Designing a minibinder against the bacterial cell filamentation protein Fic

The starting design is a helical minibinder of 89 residues, and modelling finds no reliable way to seat it on its target, the cell filamentation protein Fic. Every structure and binding outcome here is a prediction, with no measurement behind it.

Target sequence: MNKKEIVVFKDNDFEINVNLDLGEETVWLTQREISTLFENSQSTISEHIVNIFKEGELDEISNIGKTDIANSDKPVKVYNLDVIISVGYRVKSKRGVLFRKWVNSILK

Starting binder: SEEEEAVRRLKERARELARQFMGGGLDFEALVFRFMEAALEIAGGDPRRAERLMLEAVDEIEREFPEYGTAADFAYQIASEKLERLAEQ

Predicted starting complex, target first:
Amino acid sequence: MNKKEIVVFKDNDFEINVNLDLGEETVWLTQREISTLFENSQSTISEHIVNIFKEGELDEISNIGKTDIANSDKPVKVYNLDVIISVGYRVKSKRGVLFRKWVNSILK
Amino acid sequence: SEEEEAVRRLKERARELARQFMGGGLDFEALVFRFMEAALEIAGGDPRRAERLMLEAVDEIEREFPEYGTAADFAYQIASEKLERLAEQ
């Protein structure tokens, strides 16, 4: 019950709620949340995620989770810290570096 | 049934669109638009039916053609938001 916790990531005026998974020692974000985090279109983010898995940089099974959301008949895929950071590098986002450091600080 | 045939038609179209995207002949935004366009056409213009058809088609693609599953699922996620807005009109 308490292995998941909502925490707030902040970067200047930007804020986003993040689902912290203490059990897996990671965070999980949807594709839309990653788009918001890095201020890139959902299409750009989706293309990068597909390429991350297609190129074999990360394994799909290990780095994708599923969660139920209200108003959906299909569980929504969520992506762990490794995927989030790899996307951040591909879009050359400084926020990716800040986000990784922040996650590491709260997991300890 | 008519619904099963609709899903089969949409699945075949979505599989081809995903293949074109994976091969570099189509960008992802175009994949989303064409998948949604095909779903609406098959659904007779009904956005809620189009969304249900897309969901069922993606489920079948993920099972039968896992190499296209992630691209199809992402396209469905984006398209479902657009279809939901159309249904509210």

Each variant makes one substitution in the running best and is compared with it.

Variant 1 changes Phe28 to Leu in the binder's second helix, where no contacts can yet be assigned. After this substitution, the binder is predicted to bind more loosely. Its placement remains uncertain, so contacts offer no explanation, and Phe28 stays.

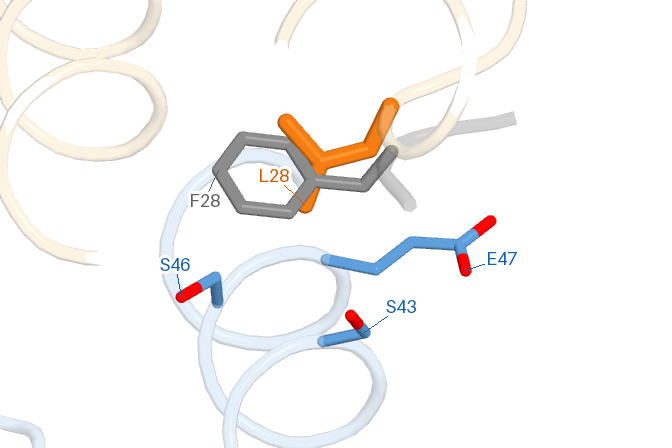
Binder Phe28 (gray) to Leu (orange), with target Ser43, Ser46 and Glu47 (blue). Dashes in these pictures mark polar contacts in a single prediction; the discussion ignores those that don't recur across predictions.

Variant 2 changes Thr70 to Val in the fourth helix, also without known partners. This binder is predicted to be a comparable hit to the running best. Trading a hydroxyl for a methyl leaves the pose unresolved, and Thr70 stays.

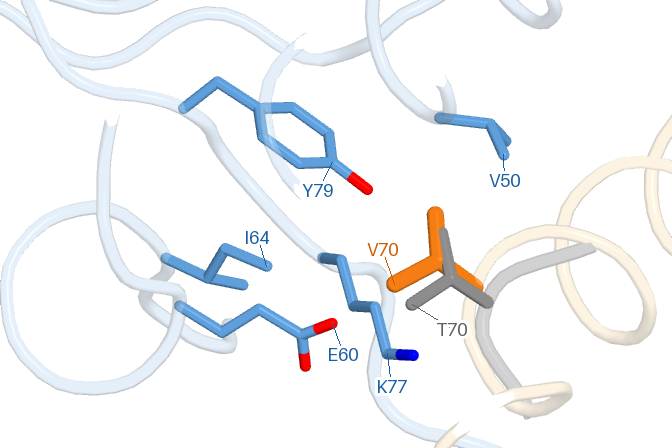
Thr70 to Val, with target Val50, Ile64 and Lys77.

Variant 3 changes the same Thr70 to Leu. Predicted binding improves greatly, and this becomes the running best. The binder now has a defined pose, with Leu70 against target Val50, Phe53, Ile64 and Lys77. Leucine probably reaches into this largely hydrophobic patch where the shorter threonine and valine cannot, and it also suits a helix better.

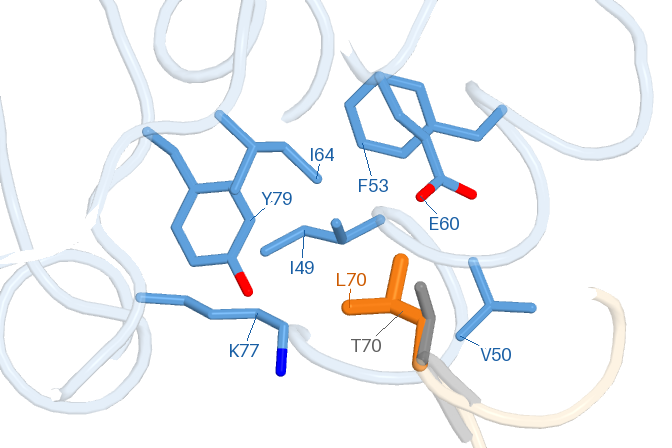
Thr70 to Leu, with target Val50, Phe53, Ile64 and Lys77.

Variant 4 changes Ser80 to Lys, at a fourth-helix position with no consistent target contact. The binder is predicted to bind tighter, and Lys80 is carried forward. The lysine only grazes target Ser72. Elsewhere, binder Tyr76 comes to rest on target Lys74, while binder Asp59 loses its salt bridge to that lysine and binder Ile78 leaves target Ser43. These mixed shifts do not clearly explain the gain.

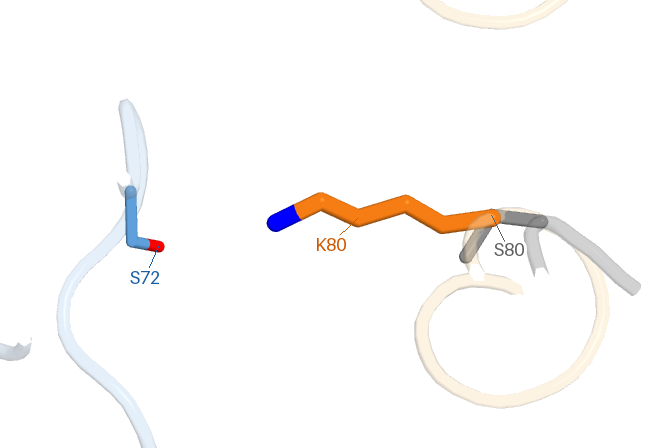
Ser80 to Lys, with target Ser72.

Variant 5 changes Phe74 to Tyr in the fourth helix, where the phenylalanine lies against target Gln31, Ser46, Ile49, Val50 and Tyr79. The result is a far weaker predicted hit than the running best, so Phe74 stays. The pose becomes uncertain, perhaps because this snug site has no room for an added hydroxyl.

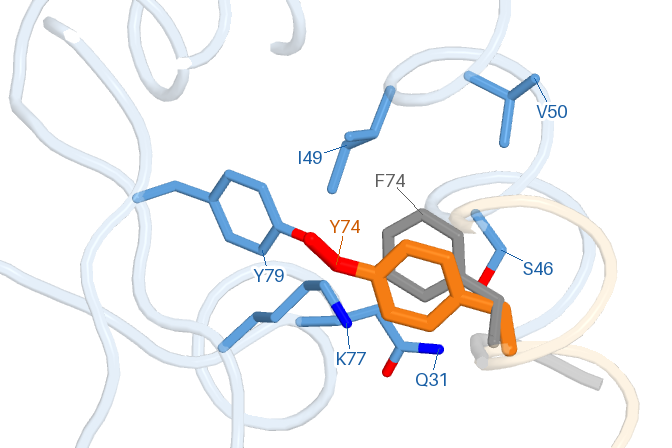
Phe74 to Tyr, with target Gln31, Ser46, Ile49, Val50 and Tyr79.

Variant 6 changes that same Phe74 to Leu. Modelled binding improves, giving a new running best. Leu74 keeps target Gln31, Ser46 and Ile49 but gives up Val50 and Tyr79. Binder Ala71 now meets target Val50, binder Ile78 meets target Gln31, and binder Phe28 gains a backbone hydrogen bond with target Glu47. The smaller side chain may let its neighbours settle closer.

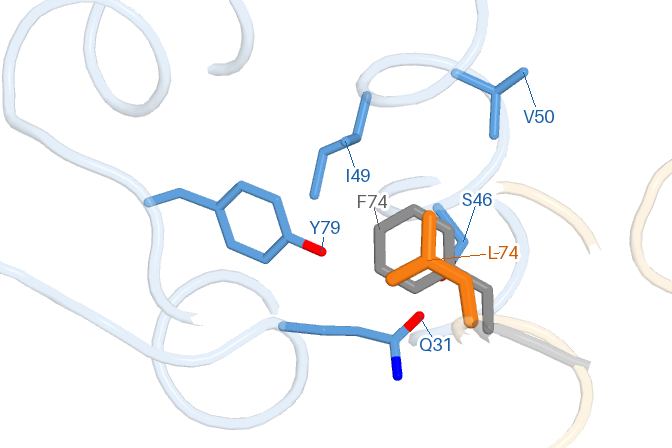
Phe74 to Leu, with target Gln31, Ser46, Ile49, Val50 and Tyr79.

Variant 7 changes Met22 to Tyr in the first helix. The methionine touches target Val50 and Lys54, with a backbone hydrogen bond to the latter. The binder is expected to bind as before, and Met22 stays. Tyrosine preserves these interactions, suggesting that either large side chain can cover this surface.

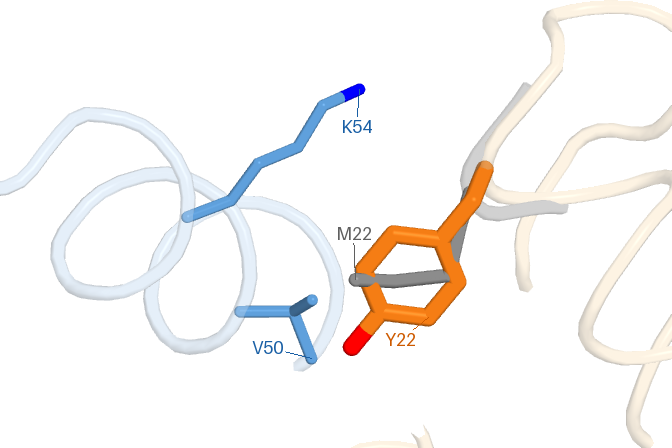
Met22 to Tyr, with target Val50 and Lys54.

Variant 8 changes Phe21 to His, replacing a first-helix ring that rests on target Glu47 and Val50. This is expected to be a comparable hit, so Phe21 stays. His21 keeps only Glu47, and binder Met22, Leu70 and Ala71 also lose target Val50. Binder Leu74 gains a backbone hydrogen bond with target Gln31, which may partly compensate.

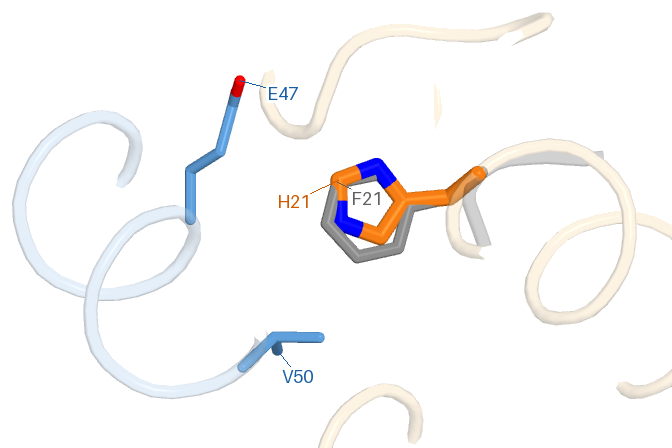
Phe21 to His, with target Glu47 and Val50.

Variant 9 changes Glu62 to Trp in the third helix, where the glutamate forms salt bridges with target Lys74 and Lys77. Predicted binding suffers badly, and Glu62 stays. Tryptophan lies against Lys77 but cannot pair with either charge. Binder Asp73 also loses its bridge to target Lys74, binder Leu70 leaves target Lys77, and binder Phe28 loses its hydrogen bond with target Glu47. Lost charge and added bulk probably both contribute.

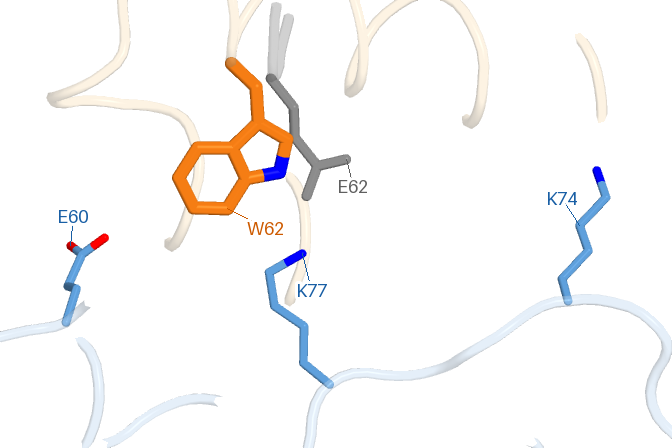
Glu62 to Trp, with target Glu60, Lys74 and Lys77.

Variant 10 changes Phe28 to Met. The phenylalanine now covers target Ser43, Ser46 and Glu47, with a backbone hydrogen bond to Glu47. The binder is predicted to bind as before, and Phe28 stays. Methionine keeps all of this, so a ring seems unnecessary. Binder Leu74 gains a backbone hydrogen bond with target Gln31, while binder Ala71 and Ile78 lose target Val50 and Gln31, respectively.

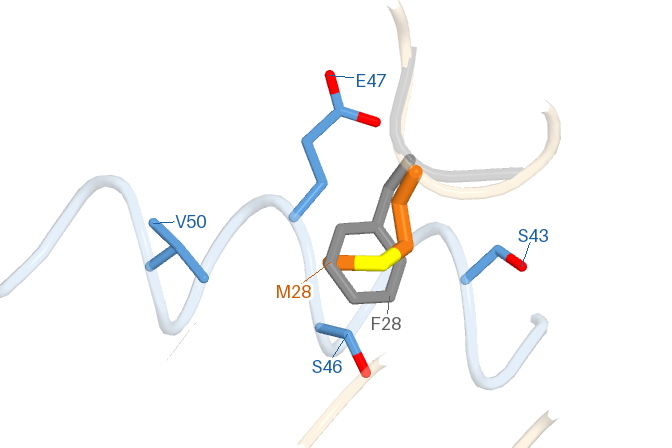
Phe28 to Met, with target Ser43, Ser46, Glu47 and Val50.

Variant 11 changes Arg49 to Leu, at a third-helix position with no lasting target contact. The prediction is a hit comparable to the running best, and Arg49 stays. Leucine makes no lasting contact either, which probably explains why removing the charge matters so little.

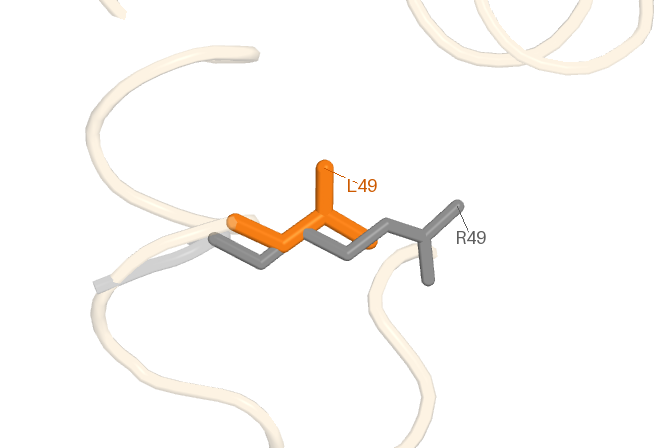
Arg49 to Leu, with no target residue near enough to draw.

Variant 12 changes Glu81 to Tyr in the fourth helix. The glutamate forms a salt bridge with target Arg32 and a hydrogen bond with target Gln42. Computed binding suffers severely, so Glu81 stays. The binder no longer has a dependable pose, plausibly because a neutral ring cannot balance the arginine's charge.

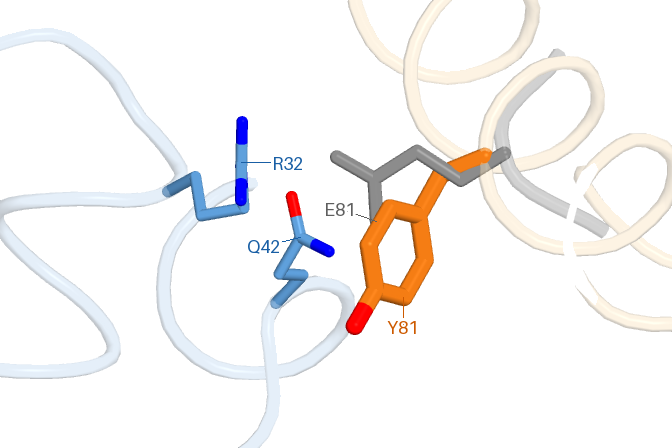
Glu81 to Tyr, laid onto the earlier design's pose, with target Arg32 and Gln42.

Variant 13 changes Val32 to Asn in the second helix, where the valine just brushes target Ser43. The modelled binder holds on about as well as before, and Val32 stays. Asparagine makes no persistent contact, and binder Ile78 slips off target Gln31. The position appears peripheral to the interface.

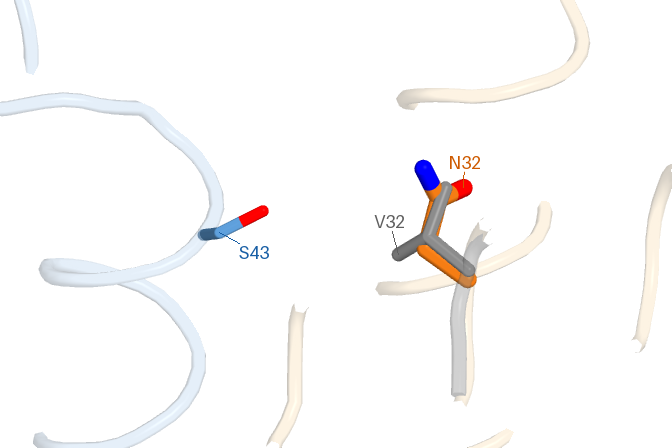
Val32 to Asn, with target Ser43.

Variant 14 changes Glu81 to Asn, again replacing the partner of target Arg32 and Gln42. This binder is a far weaker predicted hit, and Glu81 stays. The pose is again unresolved. Asparagine is small and can hydrogen bond, so the missing charge looks a likelier cause than bulk.

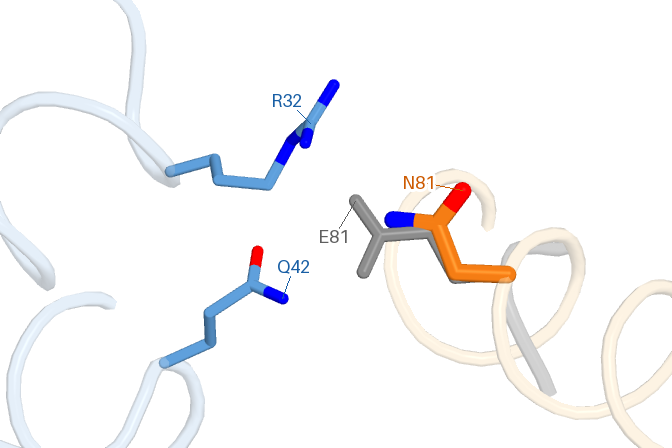
Glu81 to Asn, laid onto the earlier design's pose, with target Arg32 and Gln42.

Variant 15 changes the same Glu81 to Asp. Predicted binding is essentially unaffected, and Glu81 stays. Aspartate keeps the salt bridge with target Arg32 but drops the hydrogen bond with Gln42. Since aspartate and asparagine are nearly the same shape, their contrast points to negative charge as the requirement.

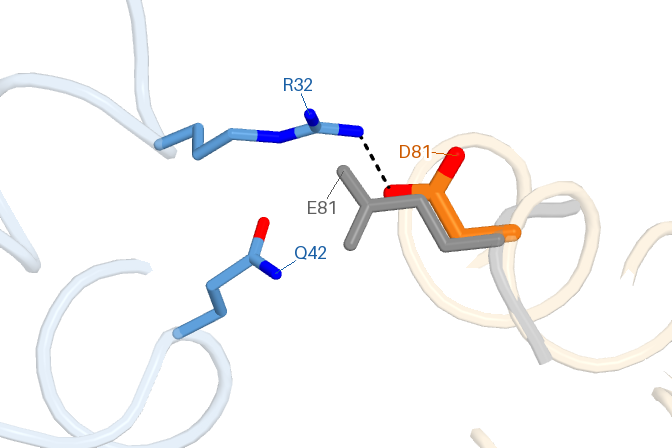
Glu81 to Asp, with target Arg32 and Gln42.

Variant 16 changes Lys80 to Leu. In the running best, this lysine hydrogen bonds to the backbone of Asn71 in a target loop. The binder is expected to bind as before, and Lys80 stays. Leucine has no stable target contact, suggesting that the bond contributes little.

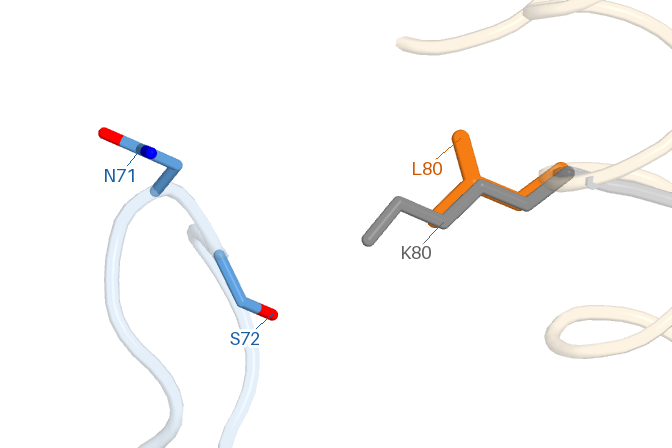
Lys80 to Leu, with target Asn71 and Ser72.

Variant 17 changes Lys80 to Asn, again replacing the partner of target Asn71. This is another comparable hit in the prediction, and Lys80 stays. Asparagine makes no regular contact, binder Asp59 regains its salt bridge with target Lys74, and binder Ile78 leaves target Gln31. Lysine's earlier advantage over serine remains unexplained.

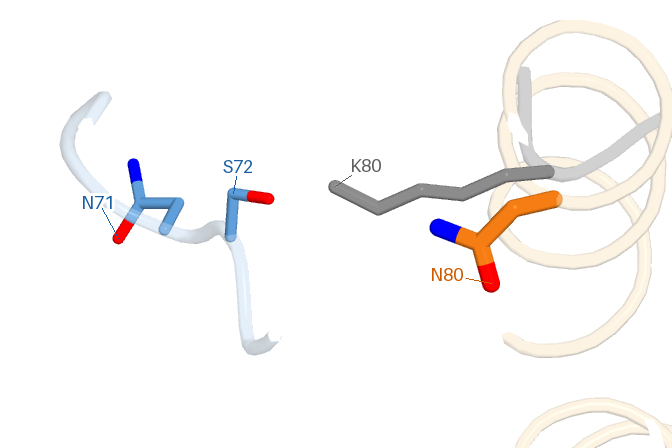
Lys80 to Asn, with target Asn71 and Ser72.

The best design overall is variant 6, which combines Thr70 to Leu, Ser80 to Lys and Phe74 to Leu. It is predicted to bind far better than the start, with a confidently modelled interface.

Final binder: SEEEEAVRRLKERARELARQFMGGGLDFEALVFRFMEAALEIAGGDPRRAERLMLEAVDEIEREFPEYGLAADLAYQIAKEKLERLAEQ

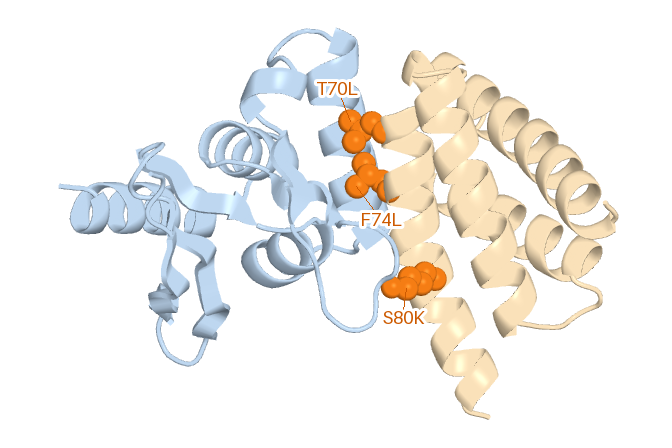
The final complex, with the target pale blue, the binder pale orange and side chains that differ from the start as orange spheres.

Against this target, the predictions favor a hydrophobic centre flanked by acidic side chains, carried mainly on the binder's fourth helix. Binder position 70 wants leucine's reach toward target Val50, Phe53 and Ile64, where threonine and valine seem too short. Binder position 74 prefers leucine to phenylalanine against target Gln31, Ser46 and Ile49. Position 81 needs glutamate or aspartate facing target Arg32, and Glu62, alongside binder Asp73, pairs with target Lys74 and Lys77.

The binder's first two helices add more forgiving contacts: His is tolerated at 21, Tyr at 22 and Met at 28. Binder positions 32, 49 and 80 also accept change once the interface is established. The predictions argue against tyrosine at 74, tryptophan at 62, a neutral side chain at 81 and, on evidence only from the unplaced starting design, leucine at 28.